# Nanobody mutations at an interface with translation initiation factor IF-1

The nanobody covered a surface of translation initiation factor IF-1 made of several strands and their adjoining loops, where hydrophobic side chains lay among charged and polar groups. All structures and effects on binding described here came from computation, not from experiment.

Target sequence: MAKKDGAIEVEGRVVEPLPNAMFRIELENGHKVLAHISGKMRQHYIRILPEDRVVVELSPYDLSRGRIVYRYK

Starting nanobody sequence: QVQLQESGGGLVQPGGSLRLSCIASGRTSSLYIMGWFRQVPGKERTFVSGIWWSSGVTYYVNSVKGRFTISRDRAKNTVYLQMNSLKPEDTAVYYCAAGLKGESKTYWGQGTQVTVSS

Co-folded model of the target and the binder:
Amino acid sequence: MAKKDGAIEVEGRVVEPLPNAMFRIELENGHKVLAHISGKMRQHYIRILPEDRVVVELSPYDLSRGRIVYRYK
Amino acid sequence: QVQLQESGGGLVQPGGSLRLSCIASGRTSSLYIMGWFRQVPGKERTFVSGIWWSSGVTYYVNSVKGRFTISRDRAKNTVYLQMNSLKPEDTAVYYCAAGLKGESKTYWGQGTQVTVSS
């Protein structure tokens, strides 16, 4: 997957779903972010469930927000 | 909660250098990530550089790679941004940012002005 300019991608664990297709993700070392699934994953109907391992691209605007860009099997 | 205090901004000519500092106080034992964002009037604040507090792994937006270096001193709860080869487009207010373990919140400093102008 091609990275965007300077984007921070980190692995995390899905803690819980939130309203409006948002999710709470716990990163390694305990930091939590609020993330929306990527448009590509939504177009492919990827379901995100608690305890799934994911890759989150952190927002270029806020360290506490991100976008889920990949889900491990 | 943590409080962040930036310093080191100023006026510099193109090609010059500045070193920004940001001291964290409060619940610093939970520091997870620190970094720098910048904002030009009329635009949103955007990421410049970040560093994972424990591992020291660093990240940079492509426009500053090779010119800016982020570092941290864990004993002083301080993050630094060494800015070399400064360009007029680097002119902005630079904000220190921090995230803490167990929280979904970003803490922000009040900003320090960097002006690159001949």
């Amino acid at each position: 997957m091609a990275k965007k300019d300077g984007a921070i991608e980190v692995e995390g664990r899905v803690v819980e779903p939130l309203p409006n297709a948002m999710f709470r993700i716990e990163l390694e070392n305990g930091h939590k972010v609020l993330a929306h699934i990527s448009g590509k994953m939504r177009q492919h109907y990827i379901r995100i469930l608690p305890e799934d391992r994911v890759v989150v691209e952190l927002s270029p605007y806020d360290l506490s927000r991100g976008r889920i860009v990949y889900r491990y099997k | 909660q943590v409080q962040l205090q930036e310093s080191g901004g100023g006026l510099v000519q193109p090609g010059g250098s500045l070193r920004l500092s940001c001291i964290a106080s409060g619940r610093t034992s939970s520091l997870y990530i620190m970094g720098w964002f910048r904002q030009v009037p009329g635009k949103e604040r955007t990421f410049v550089s970040g560093i994972w507090w424990s591992s020291g792994v660093t990240y940079y937006v492509n426009s500053v790679k090779g010119r800016f270096t982020i570092s941290r001193d864990r004993a002083k709860n301080t993050v630094y941004l060494q800015m070399n080869s400064l360009k007029p487009e680097d002119t902005a207010v630079y904000y220190c940012a921090a995230g803490l373990k167990g929280e979904s919140k970003t803490y922000w400093g009040q900003g320090t002005q960097v002006t690159v102008s001949s």

Residues are numbered sequentially along each chain, not by an antibody scheme. In the starting model, the binder's CDR3 ran along target G30 to L34 and reached the loop spanning P60 to S64, which the framework also contacted. Each design was made from, and compared with, the best sequence so far, called the baseline.

## S104M

The CDR3 mutation S104M was computed to be about neutral and was not kept. Serine had hydrogen-bonded to the backbone of target K32 and rested against K32 and L34. Methionine retained only the L34 contact, so its larger nonpolar surface may have just offset the lost bond.

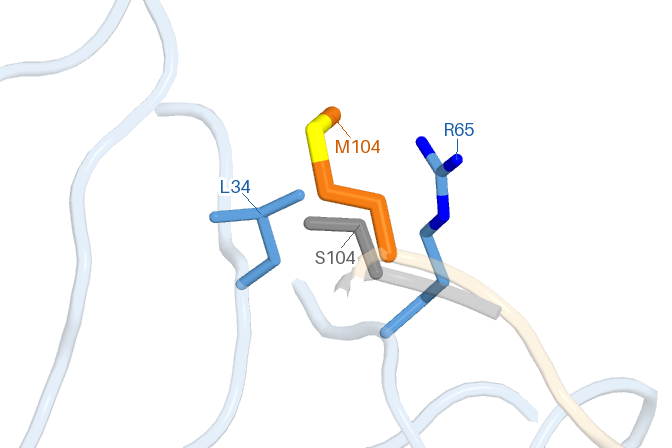
S104M near target L34 and R65, with the old binder laid onto the new pose, the old side chain gray, the new one orange and target residues blue. In every panel, a dashed line is a polar contact in that particular model; the text follows the consensus of the predictions, so the two can differ.

## A97F

A97F, at the base of CDR3, was computed to be strongly unfavorable. Alanine had only grazed target L63, and the variant could not be placed with confidence. There was probably too little room for an aromatic ring.

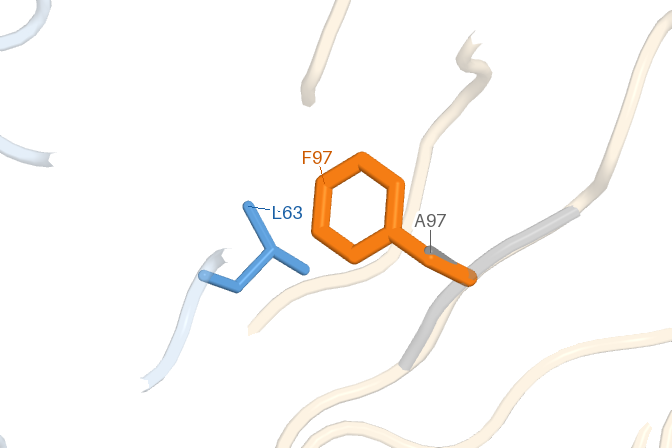
A97F beside target L63, with the variant laid onto the earlier pose.

## S104E

S104E made little difference to predicted binding and was set aside. Glutamate gave up serine's bond to target K32 and its packing on L34, but formed a salt bridge with R24 and a backbone hydrogen bond to S64. Gains and losses appeared to cancel.

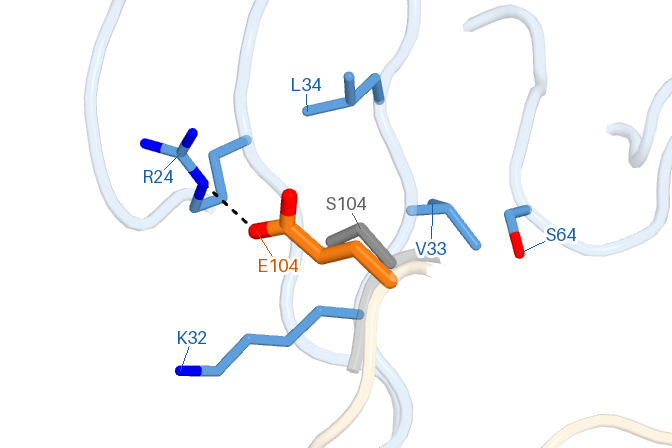
S104E among target R24, K32, V33, L34 and S64.

## K101Y

The computed effect of K101Y in CDR3 was unfavorable. Lysine had made only glancing contact with target N29, G30 and H31, and no reliable pose emerged with tyrosine. Such light contacts did not explain the loss.

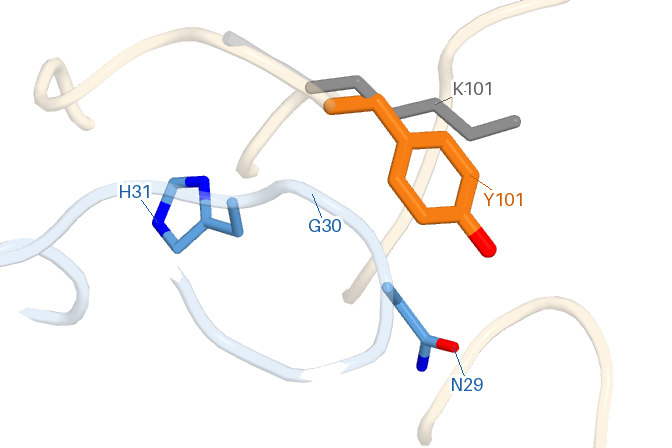
K101Y next to target N29, G30 and H31.

## Y59R

In CDR2, Y59R was computed to be roughly neutral, leaving the baseline unchanged. Both side chains lay against target I8, suggesting that the aliphatic stem of arginine could stand in for the ring.

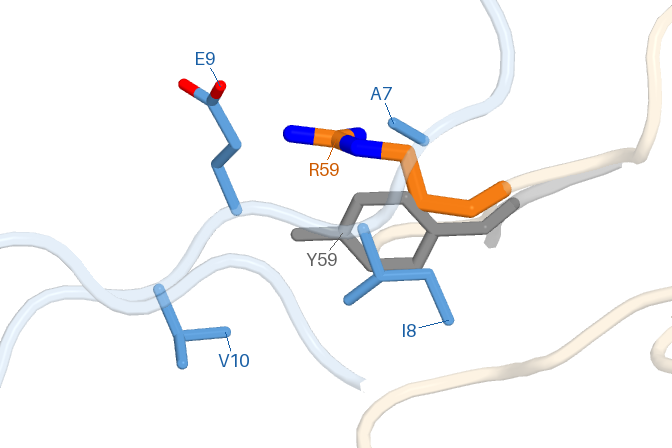
Y59R alongside target A7, I8, E9 and V10.

## Y32D/K105Y

Combining Y32D in CDR1 with K105Y in CDR3 was computed to be highly unfavorable. Binder Y32 had packed against target L27, E28, N29 and H31 and bonded to the E28 backbone, while the K105 backbone had bonded to target S64. The variant had no dependable pose. Replacing a ring with a short acid near E28 was a plausible cause, but neither mutation was tested alone.

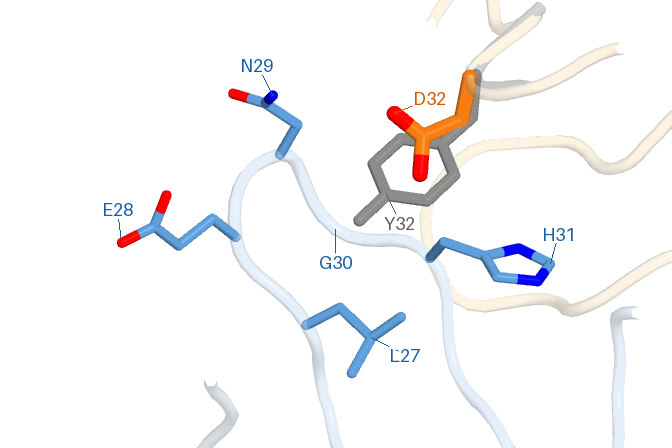
Y32D near target L27 to H31, with the variant laid onto the earlier pose.

## G99P

G99P in CDR3 was computed to be favorable and entered the baseline. Glycine had scarcely reached target H31 and L63, whereas proline packed against both. Elsewhere, binder I33 lost its packing on L63, K105 its backbone bond to S64, and T106 its bond to the L63 backbone. The added nonpolar contact, perhaps helped by a stiffer loop, apparently outweighed these losses.

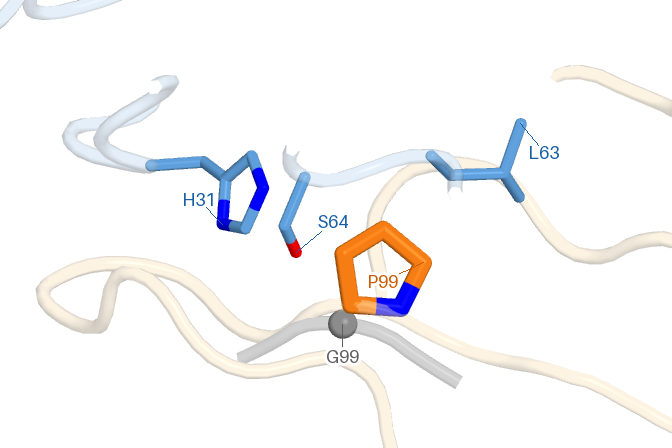
G99P with target H31, L63 and S64.

## K105G

On the new baseline, K105G was computed to be strongly unfavorable. Lysine had merely brushed target H31 and S64, and glycine still brushed S64. However, binder E103 lost its backbone pairing with target K32, and the T106 backbone lost its bond to S64. Glycine may have loosened the loop that positioned these neighbors.

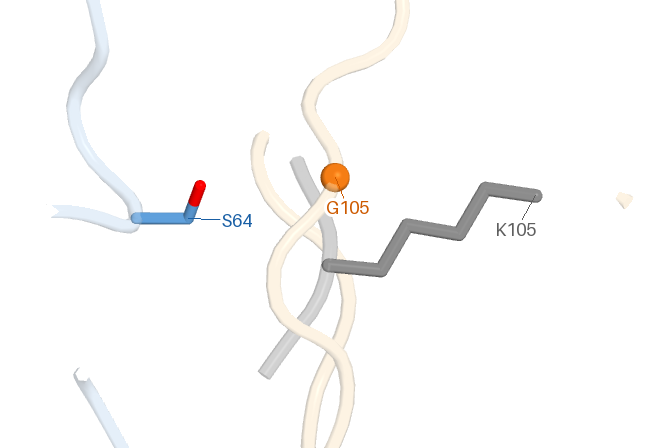
K105G beside target S64.

## G102K

Another CDR3 mutation, G102K, was computed to be unfavorable. The backbone hydrogen bond between glycine and target G30 disappeared, and lysine only skimmed G30, H31 and K32. Glycine allows backbone angles that other residues resist, which may have suited this turn.

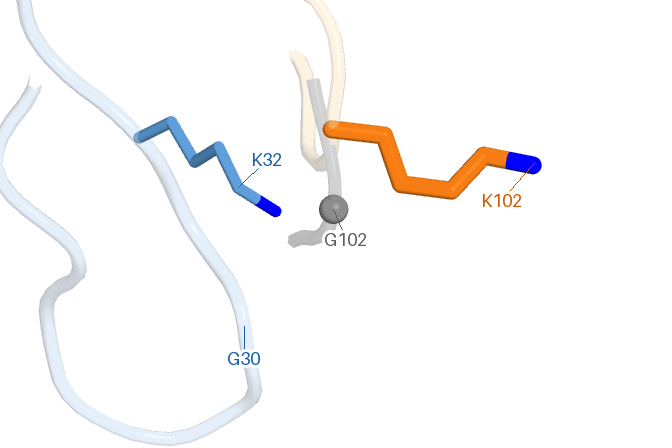
G102K near target G30 and K32.

## P99K

P99K was computed to be unfavorable by a wide margin. Proline had sat against target H31 and L63, and the lysine variant could not be confidently positioned. A long, charged side chain was probably a poor match for this compact, largely nonpolar contact.

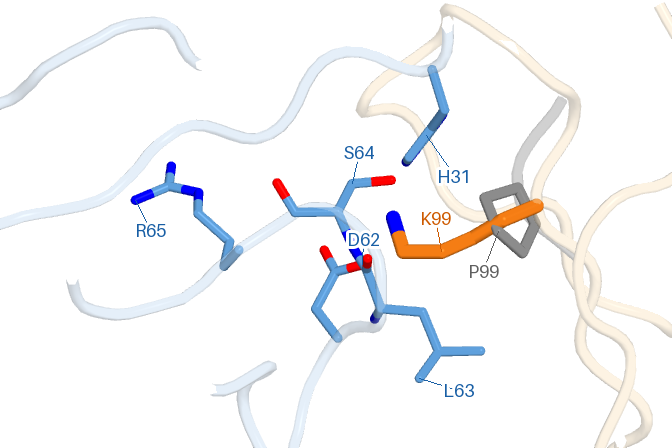
P99K near target H31 and D62 to R65, with the variant laid onto the earlier pose.

## I33T

In CDR1, the computed effect of I33T was very unfavorable. Isoleucine had packed against target I8 in the baseline, and threonine yielded no trustworthy pose. Although also branched, threonine is smaller and polar, so hydrophobic bulk seemed to matter here.

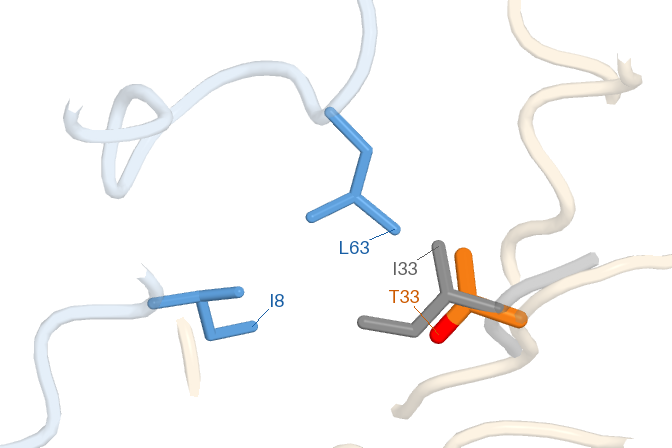
I33T with target I8 and L63, with the variant laid onto the earlier pose.

## P99Y/S104E

The P99Y/S104E design was computed to be strongly unfavorable. It removed the proline that met target H31 and L63, along with a serine that by then touched the target only lightly, and its pose was uncertain. Because S104E had been neutral on the starting sequence, the bulky tyrosine was the likelier cause, though it was not isolated.

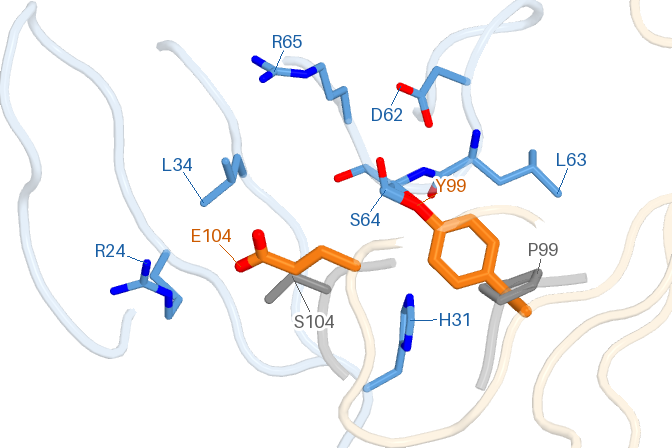
P99Y/S104E among target R24, H31, L34 and D62 to R65.

## Y59K/P99S

Together, Y59K and P99S were computed to be unfavorable. Lysine preserved the contact with target I8, while serine kept L63 but lost H31. Binder K105 and T106 regained contacts with target S64 and L63, respectively, without rescuing the design. This was consistent with a preference for proline, although Y59K may have contributed.

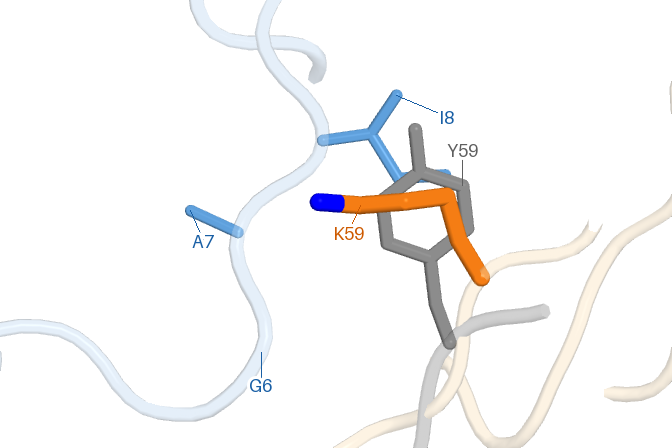
Y59K next to target G6, A7 and I8.

## T106N

T106N in CDR3 had a large unfavorable computed effect. Threonine had hydrogen-bonded to target D62 and S64, whereas asparagine simply leaned on D62. Binder E103 also lost its backbone bonds to target H31 and K32. The longer amide probably could not reproduce the geometry of the threonine hydroxyl.

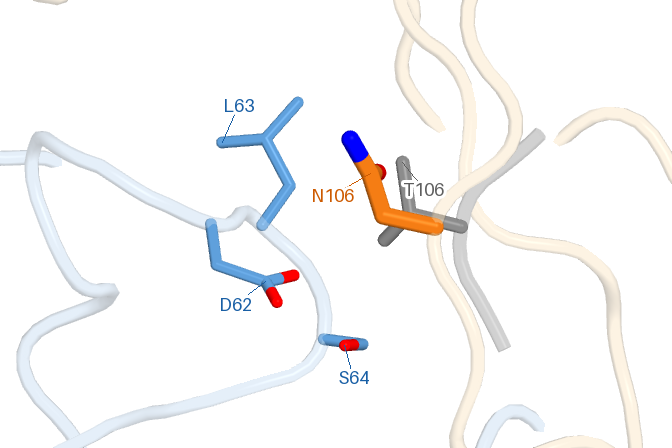
T106N facing target D62, L63 and S64.

## W52M

The CDR2 mutation W52M was computed to be favorable and was carried forward with G99P. Tryptophan had packed against target V10, which methionine hardly reached. The reduced contact did not explain the gain, although a smaller, flexible side chain might have eased crowding.

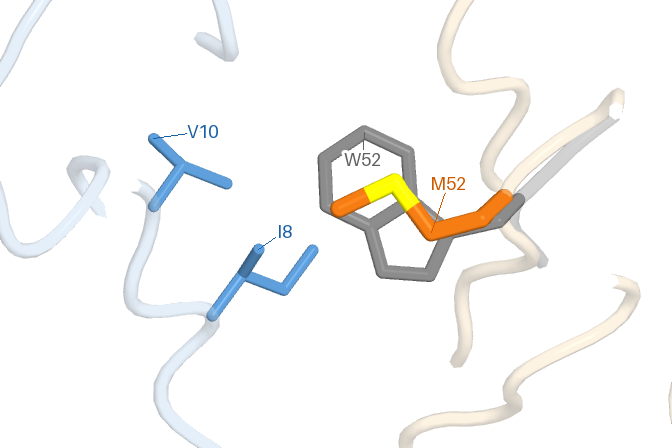
W52M near target I8 and V10.

## Y32N/G102T

Y32N/G102T was computed to be highly unfavorable. In the baseline, binder Y32 had lain against target L27, N29 and H31, and G102 had paired with the G30 backbone. No convincing pose was found for the variant. Losing the ring, the glycine or both could have been responsible.

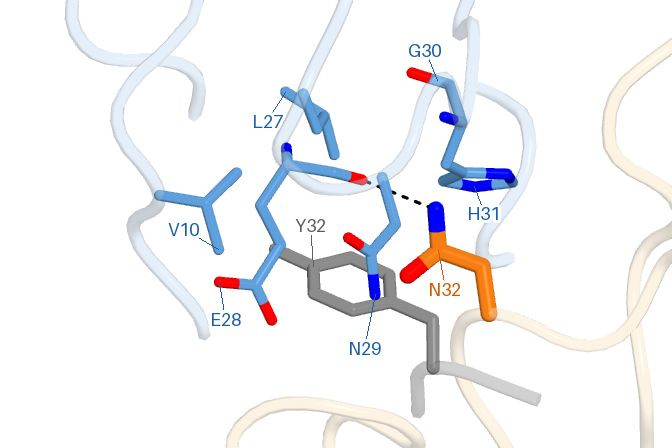
Y32N with target V10 and L27 to H31.

## Y59F/P99Y

The computed outcome for Y59F/P99Y was strongly unfavorable. The binder adopted a different pose, in which residue 59 moved from target I8 to V10, L27, H31, L58 and L63. Residue 99 left H31 and L63 for I8 and P60 and bonded to the G6 backbone. Tyrosine may not have fitted the proline site, but the two mutations were not separated.

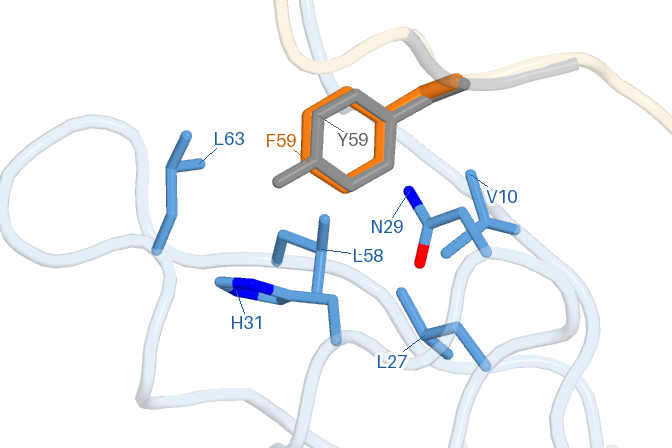
Y59F among target V10, L27, H31, L58 and L63, with the old binder laid onto the new pose.

## L100S/S104M

The CDR3 pair L100S/S104M was computed to be favorable and joined the baseline. Where S104 had packed only against target K32, methionine spread across R24, K32, V33 and L34, whose hydrocarbon portions plausibly suited it. Residue 100 lost its backbone bond to target H31 and, as serine, made little contact.

The surrounding contacts also shifted. Binder S30 gained a backbone bond to H31, K101 bonded to the N29 backbone, and Y32 exchanged N29 for E28. Meanwhile, P99 lost its packing on H31 and G102 its bond to G30. S104M alone had been neutral on the starting sequence and L100S was never tested singly, so the gain could be assigned only to the pair.

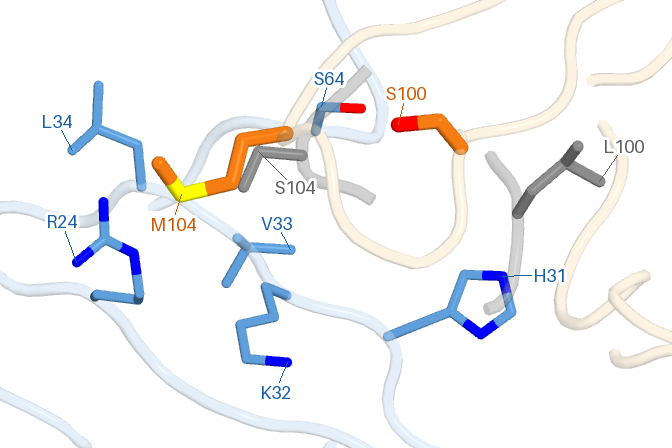
L100S/S104M with target R24, H31 to L34 and S64.

## W52M/G99P/L100S/S104M

The best design carried W52M/G99P/L100S/S104M. It was computed to be far more favorable than the starting nanobody, and its interface was predicted with confidence.

Final sequence: QVQLQESGGGLVQPGGSLRLSCIASGRTSSLYIMGWFRQVPGKERTFVSGIMWSSGVTYYVNSVKGRFTISRDRAKNTVYLQMNSLKPEDTAVYYCAAPSKGEMKTYWGQGTQVTVSS

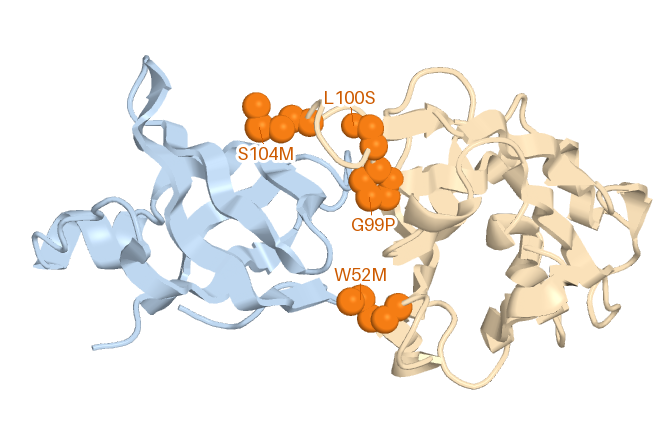
The whole final complex, with the target pale blue, the binder pale orange and the side chains changed by W52M/G99P/L100S/S104M as orange spheres.

## What the predictions favored on IF-1

The predictions favored nonpolar packing around target I8, H31 and L63, together with CDR3 hydrogen bonds to the N29 to K32 stretch and to D62 and S64. On the binder, this meant proline at 99, hydrophobic isoleucine at 33 and threonine at 106. The Y32 ring probably mattered too, although it was only changed in pairs. Framework residues F37, E44, T46 and F47 covered target P60, Y61 and L63, and N62 bonded to D5, but none was varied.

Methionine was preferred over tryptophan at binder position 52, and methionine at 104 was favored in combination with serine at 100. Positions 59 and 104 tolerated arginine and glutamate, respectively, though a new salt bridge brought no net predicted gain.

The predictions argued against large side chains at 97 or 99, threonine at 33, tyrosine at 101, glycine at 105, asparagine at 106 and replacement of G102. Several of these positions had made little direct contact, suggesting that preserving the shape of CDR3 mattered alongside the chemistry it presented to the target.